A nanobody against a secreted Pseudonocardiaceae protein

A phenylalanine on a loop is the most distinctive residue of this site, with a proline close by and an arginine on a neighboring strand. The target is a secreted protein from Pseudonocardiaceae, possibly just one domain of it, and the binder is a 122-residue nanobody. All structures and binding outcomes here are computed, and none is measured.

Target: MRKAIMRGVTTTAVVGSMLALSPQIALAGGNSCYSPTATACNLNASGFPGNDLHVDADVHGSGTGKWGVVINGRLACGETLFDAAAPPQSWTCKFMPAGNVHAYVIGPQGPVSLTVRW

Starting nanobody: QVQLQESGGGLVQAGGSLRLSCAASGSISYILAMGWYRQAPGKEREFVATIGEGGLTNYADSVKGRFTISRDNAKNTVYLQMNSLKPEDTAVYYCAVRASYSGGGGRNKLYWGQGTQVTVSS

Predicted structure:
């Protein structure tokens, strides 16, 4: 079954001005998404120059999480499966094309989080 | 599945030029990116340059202004023009291609050439 991919991006250009404790993305570029209760989130980030793209992800529950990175309409990195019960993890997608990034994470249980950064 | 044929390496004096080529062949659905890494003796493999489907390029800071990457989409071939070569450019240069192959279910992989030696003498 196709999961309902939420295009409603929870963009966190939010820096410390909204929540004092919110992690600020101090990267040259990227974006994040969070969902405290849903089992998936997605994001868009523009201006990726190509080469290394860093991915952080976490989901909860028992079973399998997955994430994927789409650049310019093509799946460019992933889909990568990981243990949903594992602590937050990071990956590097090497030698990626430049372009506009769309990325998603899906797990058996929220909270879910995903960050892409370069 | 995907094979890479590299050429163009060799020995050159400092200040000289070389042009590397790499042709991708095999069961290719599409190529997302082509380019080059290099590995000098005693160092880790490092990124040099990449060019994507739409022609957007990226370069390592150490080669900007001296190296130019280009591609011929009809031949699935990438070129690296290396000018103003320095002894620190001495390395094995590896062609890298991120591609989806036919029969791979839409997944892509990073393919590597066997490498070509570039030696820049003082």
């Amino acid at each position: 079954m196709r999961k309902a991919i939420m295009r409603g991006v929870t963009t966190t250009a939010v820096v410390g001005s909204m929540l004092a404790l919110s992690p600020q993305i101090a990267l040259a570029g990227g974006n994040s998404c969070y969902s405290p209760t849903a089992t998936a989130c997605n994001l868009n980030a523009s201006g990726f120059p190509g080469n290394d793209l860093h991915v952080d992800a976490d989901v909860h529950g028992s079973g399998t999480g997955k994430w994927g990175v789409v650049i310019n309409g093509r799946l460019a990195c992933g889909e990568t499966l990981f243990d949903a019960a594992a602590p937050p993890q990071s990956w590097t997608c090497k030698f990626m094309p430049a372009g506009n990034v769309h990325a998603y994470v899906i797990g058996p249980q929220g909270p879910v989080s995903l960050t892409v950064r370069w | 599945q995907v094979q890479l044929q590299e050429s163009g390496g060799g020995l050159v004096q400092a200040g000289g030029s070389l042009r590397l080529s790499c042709a991708a062949s095999g069961s290719i659905s599409y190529i997302l990116a082509m380019g080059w890494y290099r590995q000098a003796p005693g160092k880790e493999r490092e990124f040099v340059a990449t060019i994507g489907e739409g022609g957007l390029t990226n370069y390592a800071d150490s080669v900007k202004g001296r190296f130019t990457i280009s591609r011929d989409n009809a031949k699935n071939t990438v070129y690296l023009q290396m000018n103003s070569l320095k002894p620190e450019d001495t390395a094995v240069y590896y062609c890298a291609v991120r591609a989806s192959y036919s029969g791979g279910g839409g997944r892509n992989k990073l393919y590597w050439g066997q490498g070509t030696q570039v030696t820049v003498s003082s």

Numbering runs sequentially along each chain, without an antibody scheme. The phenylalanine is the target's F95, and in the starting model the binder surrounds it with A33, Y37, F47, T50, A96, R98 and L110. The binder's Y30 and E53 meet the target's R74, while its R98 and N108 hydrogen-bond to the target's backbone. Each design adds swaps to the running best, initially this starting nanobody, and is compared with it.

Bearing Y30→S, the binder is predicted to bind the target much less strongly. The CDR1 tyrosine lies against the target's R74, whereas serine hardly reaches it. A ring offers a broad face to an arginine side chain, and losing that surface is the likely cost. The binder's F47 also leaves the target's F95, and its N58 loses a hydrogen bond to the backbone of the target's G50.

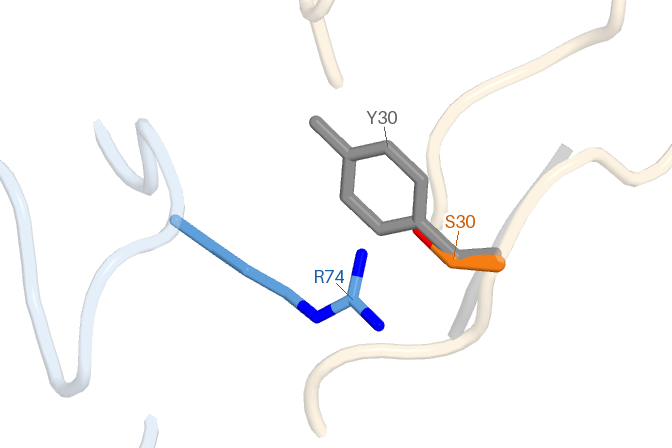
Y30→S beside the target's R74, with the old binder laid onto the new pose, the old side chain in gray, the new one in orange and target residues in blue. In every panel, a dashed line is a polar contact in that particular model; the discussion ignores those that don't recur across predictions.

Variant Y30→W/R98→H is predicted to lower affinity sharply. It has no dependable docked pose, so only the old contacts can guide us. Besides replacing the ring on the target's R74, it removes the CDR3 arginine that hydrogen-bonds to the backbone of the target's K94 and F95 and packs against F95 and M96. Histidine may be too short for that job, but either swap could be responsible.

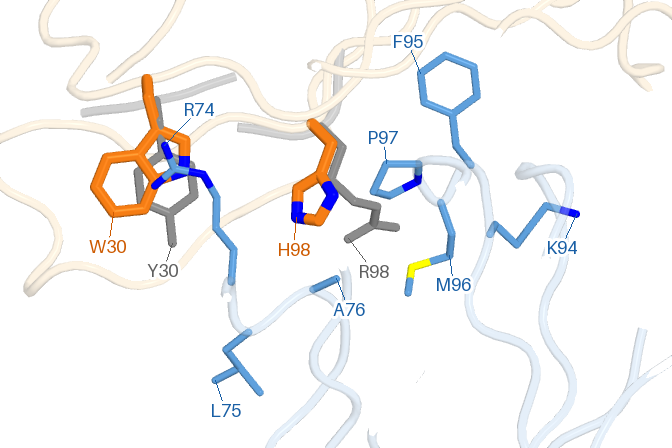
Y30→W/R98→H laid onto the earlier pose, with the target's R74, K94, F95 and M96.

With R98→Y alone, the binder is expected to hold the target far less firmly, and again it finds no convincing placement. Arginine can lay its flexible stem along the target's F95 and M96 while donating hydrogen bonds to backbone carbonyls. Tyrosine has bulk, but a rigid ring with one hydroxyl probably cannot do both.

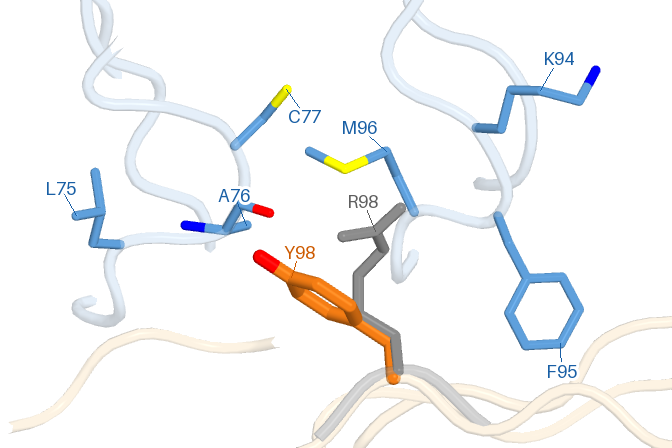
R98→Y laid onto the earlier pose, with the target's K94, F95 and M96.

Carrying Y30→N/R107→G, the binder has much weaker predicted binding. The asparagine still touches the target's R74 and even hydrogen-bonds to it, and the binder's R98 gains a bond to the backbone of the target's A76. However, glycine in CDR3 gives up R107's bond to the backbone of the target's E79, and the binder's N58 again lets go of the target's G50. The new bonds apparently do not cover the losses, though we cannot divide the cost between the swaps.

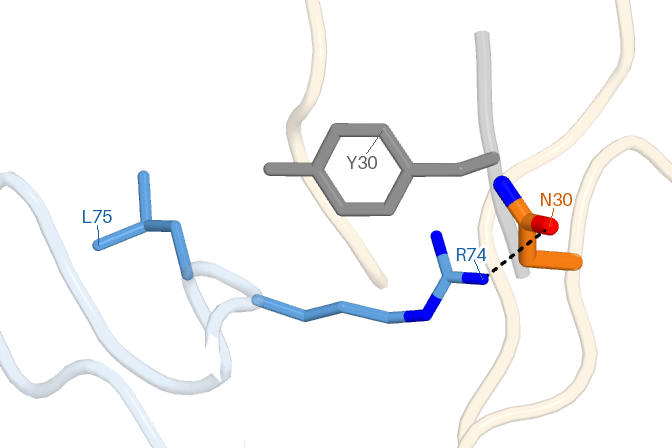
Y30→N beside the target's R74 and L75.

Variant L32→M/T57→A is computed to lower affinity. In CDR1, methionine keeps leucine's packing on the target's A76 and P97 and extends to R74. In CDR2, the threonine only grazes the target's P49, and alanine makes no lasting contact. These small changes do not explain the decline, and the running best is still the starting nanobody.

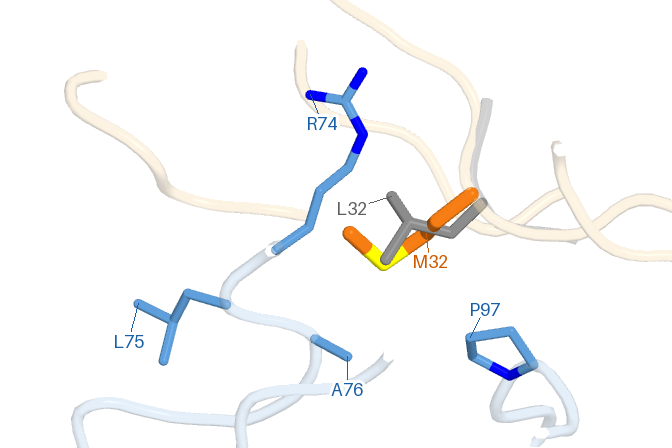
L32→M among the target's R74, L75, A76 and P97.

With L32→W, the modelled binder holds the target much less firmly. Leucine fits against the target's A76 and P97, both compact and nonpolar, while the tryptophan design yields no trustworthy pose. I suspect the indole is too large for that space.

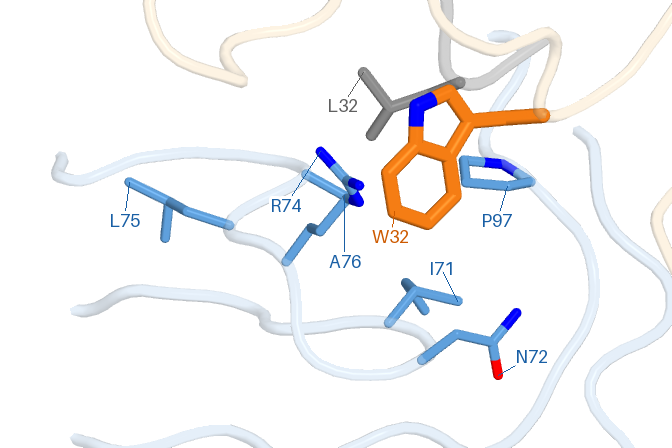
L32→W near the target's R74, A76 and P97.

Bearing Y30→F/A96→P, the binder is predicted to bind more strongly, and this design becomes the running best. Phenylalanine keeps a ring on the target's R74, so the tyrosine hydroxyl seems dispensable. Proline, at the base of CDR3, packs on the target's F95 as alanine does, but offers more nonpolar surface and may stiffen the backbone. Neither swap is tested alone, so the credit is shared. The binder's F47 contact with the target's F95 and its N58 bond to the target's G50 disappear here too, which suggests that their loss is not the main trouble with Y30→S.

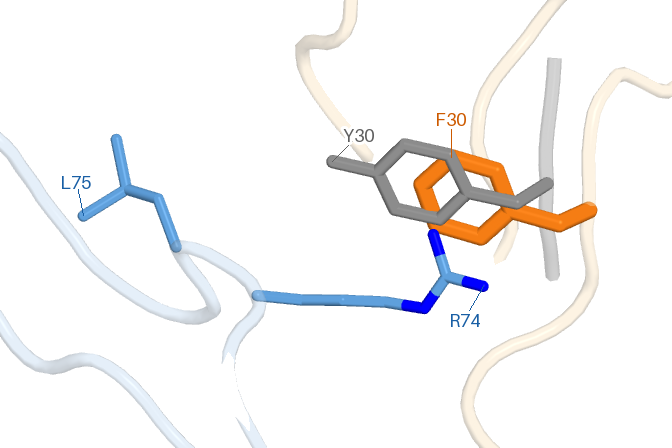
Y30→F beside the target's R74 and L75.

Variant L110→N, built on this new running best, is predicted to lower affinity greatly. The CDR3 leucine is part of the nonpolar wall around the target's F95, and with asparagine there the complex cannot be modelled reliably. The two side chains are similar in size, so polarity is the likelier problem: an amide is costly to bury against a phenyl ring.

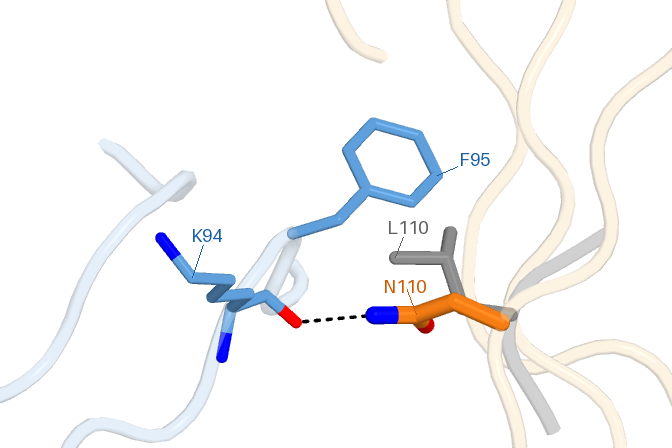
L110→N next to the target's K94 and F95.

With G35→F, the binder's computed hold on the target is far weaker. Glycine, at the end of CDR1, only brushes the target's F95, whereas the new ring packs on both F95 and N51. The binder's W112 also reaches F95, but its A33 and T50 lose that residue, and its L32 trades the target's A76 for R74. My reading is that glycine leaves room for the target's ring, and filling that room disturbs the fit around it.

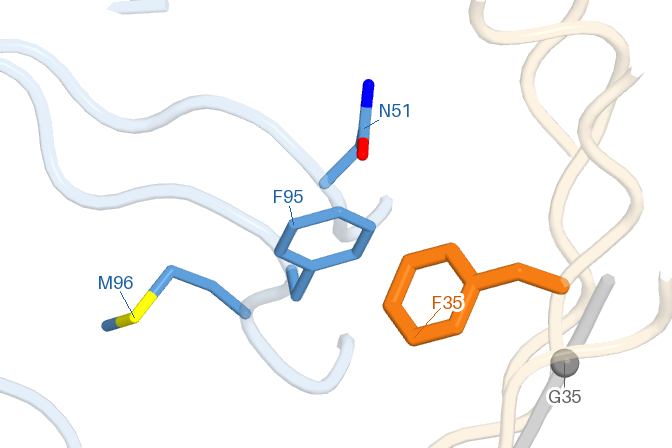
G35→F against the target's N51, F95 and M96.

Bearing A33→L/R98→Y, the binder is expected to bind much less strongly, and no credible pose emerges. The CDR1 alanine sits against the target's F95 and P97, where leucine could be crowded. But R98→Y is already very damaging on its own in the starting nanobody, so this design says little about position 33.

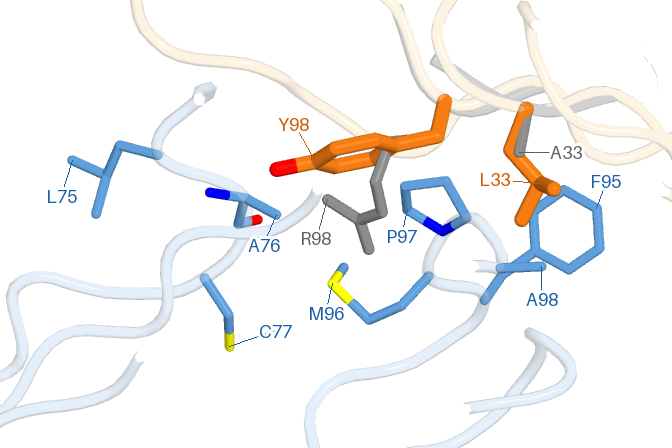
A33→L/R98→Y laid onto the earlier pose, with the target's F95, M96 and P97.

Variant M34→L/L56→F brings a large predicted drop in affinity and leaves the docking uncertain. The binder's M34 scarcely meets the target's F95, and in nanobodies this residue usually points inward to support CDR1. Its L56, in CDR2, rests on the target's A98. Altered core packing or an oversized ring on that alanine could each do harm, and the pair cannot be separated.

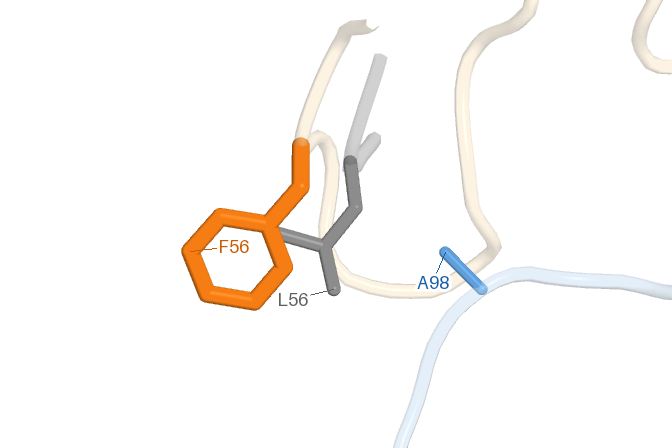
L56→F laid onto the earlier pose, beside the target's A98.

With T50→M, the binder is predicted to hold the target more firmly, and the swap joins F30 and P96 in the running best. The CDR2 threonine packs only on the target's F95. Methionine keeps that contact and reaches the target's G50 and N51 as well, while the binder's L32 adds a contact with the target's R74. A longer, flexible, nonpolar side chain seems to fill spare room between the two target loops without displacing F95.

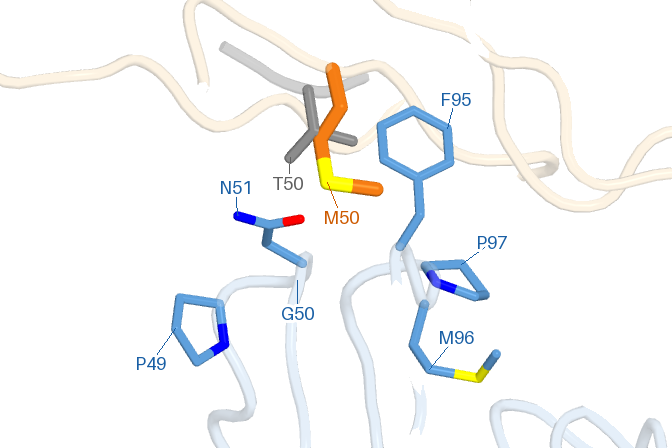
T50→M among the target's G50, N51 and F95.

Bearing R98→S on that updated background, the binder has far weaker computed binding and no well-defined pose. Serine can hydrogen-bond, but it is presumably too short to reach the backbone of the target's K94 and F95 or to cover M96. Since tyrosine also fares badly here, the position seems to need arginine's particular mix of reach and hydrogen-bond donors.

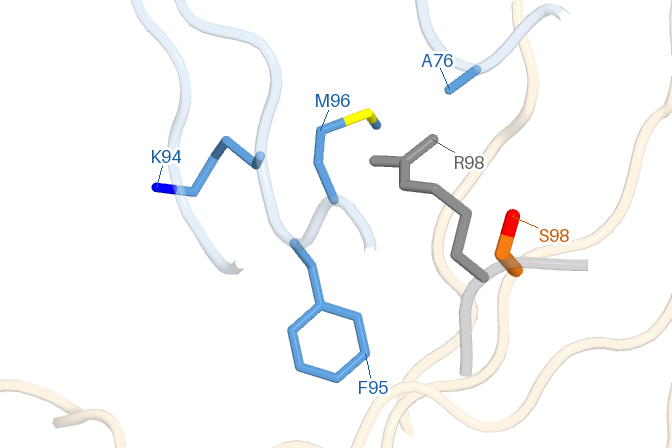
R98→S laid onto the earlier pose, with the target's K94, F95 and M96.

Variant N108→W is predicted to cut affinity steeply. The CDR3 asparagine hydrogen-bonds to the backbone of the target's L75 and A76, while tryptophan merely packs on A76, and the binder's A33 loses touch with the target's P97. Exposed strand backbone suits a small amide, and covering it with a large ring probably leaves its polar groups without partners.

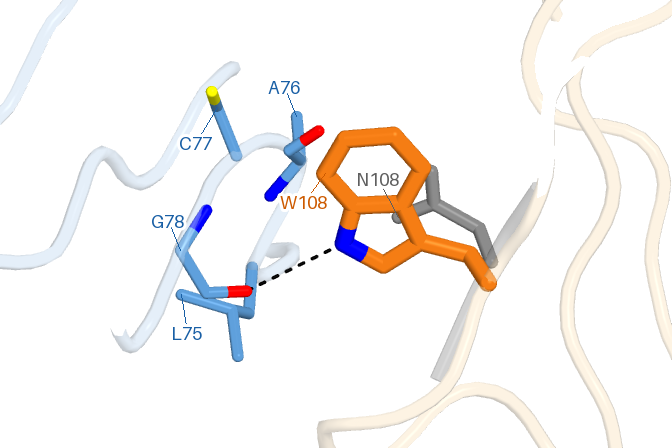
N108→W along the target's L75, A76, C77 and G78.

With M34→V/E53→L, the binder is expected to hold the target much less firmly, and its placement is unresolved. Leucine cannot keep the salt bridge that the CDR2 glutamate makes with the target's R74. That is a plausible cause, but valine also changes the methionine at the fringe of the target's F95, so the salt bridge's worth is not isolated.

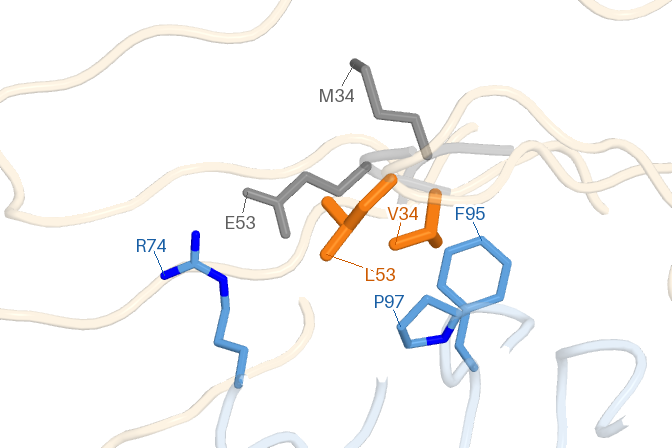
M34→V/E53→L laid onto the earlier pose, with the target's R74, F95 and P97.

Bearing L32→D/R98→S, the binder is predicted to bind far less strongly, with no reliable complex to inspect. Aspartate puts a charge where leucine packs on the target's R74, A76 and P97, a mostly nonpolar spot despite the arginine. R98→S alone already causes a large loss, so we learn only that aspartate does not rescue it.

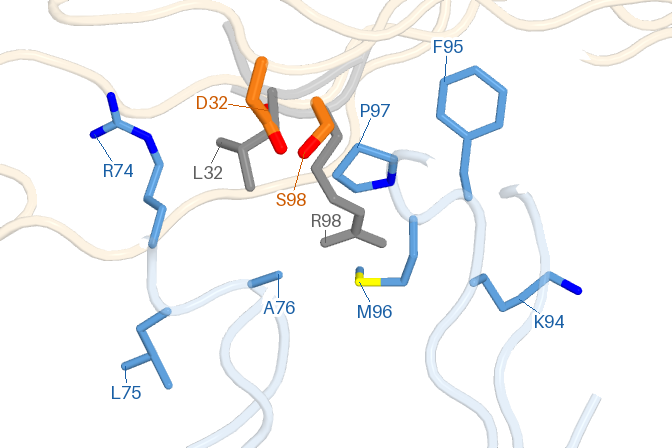
L32→D/R98→S laid onto the earlier pose, with the target's R74, A76, K94, F95, M96 and P97.

Variant A33→G/M34→L is computed to lower affinity severely, and it too lacks a secure pose. Glycine removes the methyl group that touches the target's F95 and P97 and may loosen CDR1, while leucine replaces a methionine that makes little target contact. Every design that changes the binder's M34 fares badly, but each carries a second swap, so the blame stays uncertain.

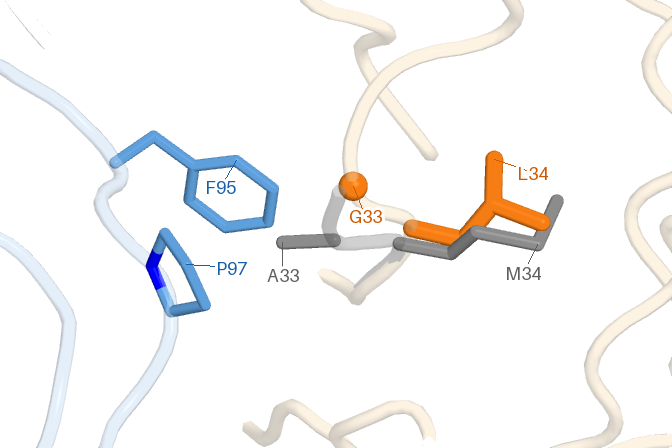
A33→G/M34→L laid onto the earlier pose, with the target's F95 and P97.

The best design overall is Y30→F/T50→M/A96→P. Its predicted binding is far better than that of the starting nanobody, and its interface is modelled with confidence.

Final nanobody: QVQLQESGGGLVQAGGSLRLSCAASGSISFILAMGWYRQAPGKEREFVAMIGEGGLTNYADSVKGRFTISRDNAKNTVYLQMNSLKPEDTAVYYCPVRASYSGGGGRNKLYWGQGTQVTVSS

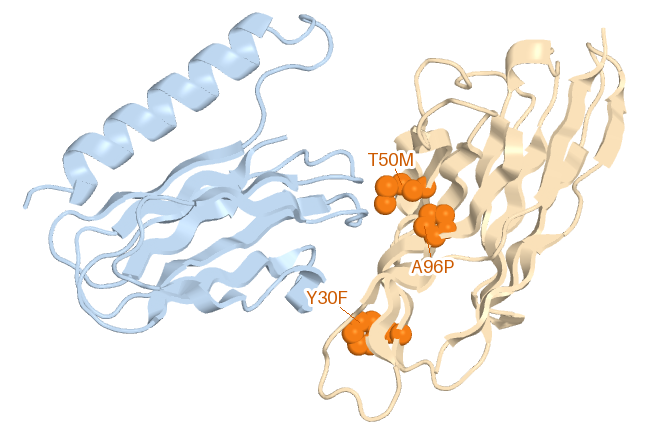
The final complex, with the target in pale blue, the binder in pale orange and the side chains that differ from the start as orange spheres.

What the predictions favor is a snug, largely nonpolar pocket for the target's F95, lined by the binder's A33, Y37, M50, P96 and L110, with glycine at 35 leaving room. Methionine at 50 is the one individually tested gain, extending that lining to the target's G50 and N51. Around the target's R74, the preferred design has an aromatic ring at binder position 30 and a glutamate at 53, with a leucine at 32 that also covers the target's A76 and P97. The target's exposed backbone calls for polar partners: arginine at binder position 98 for K94 and F95, and asparagine at 108 for L75 and A76.

The predictions argue against large rings at binder positions 32, 35 and 108, a small polar residue at 30, an amide at 110, and the replacements tried for R98. The case for keeping the binder's A33, M34, E53 and L56 is weaker, since they change only in pairs. Added bulk is favored where there appears to be spare room, provided it neither crowds the target's F95 nor costs hydrogen bonds to the backbone of its 74–76 strand or its F95 loop.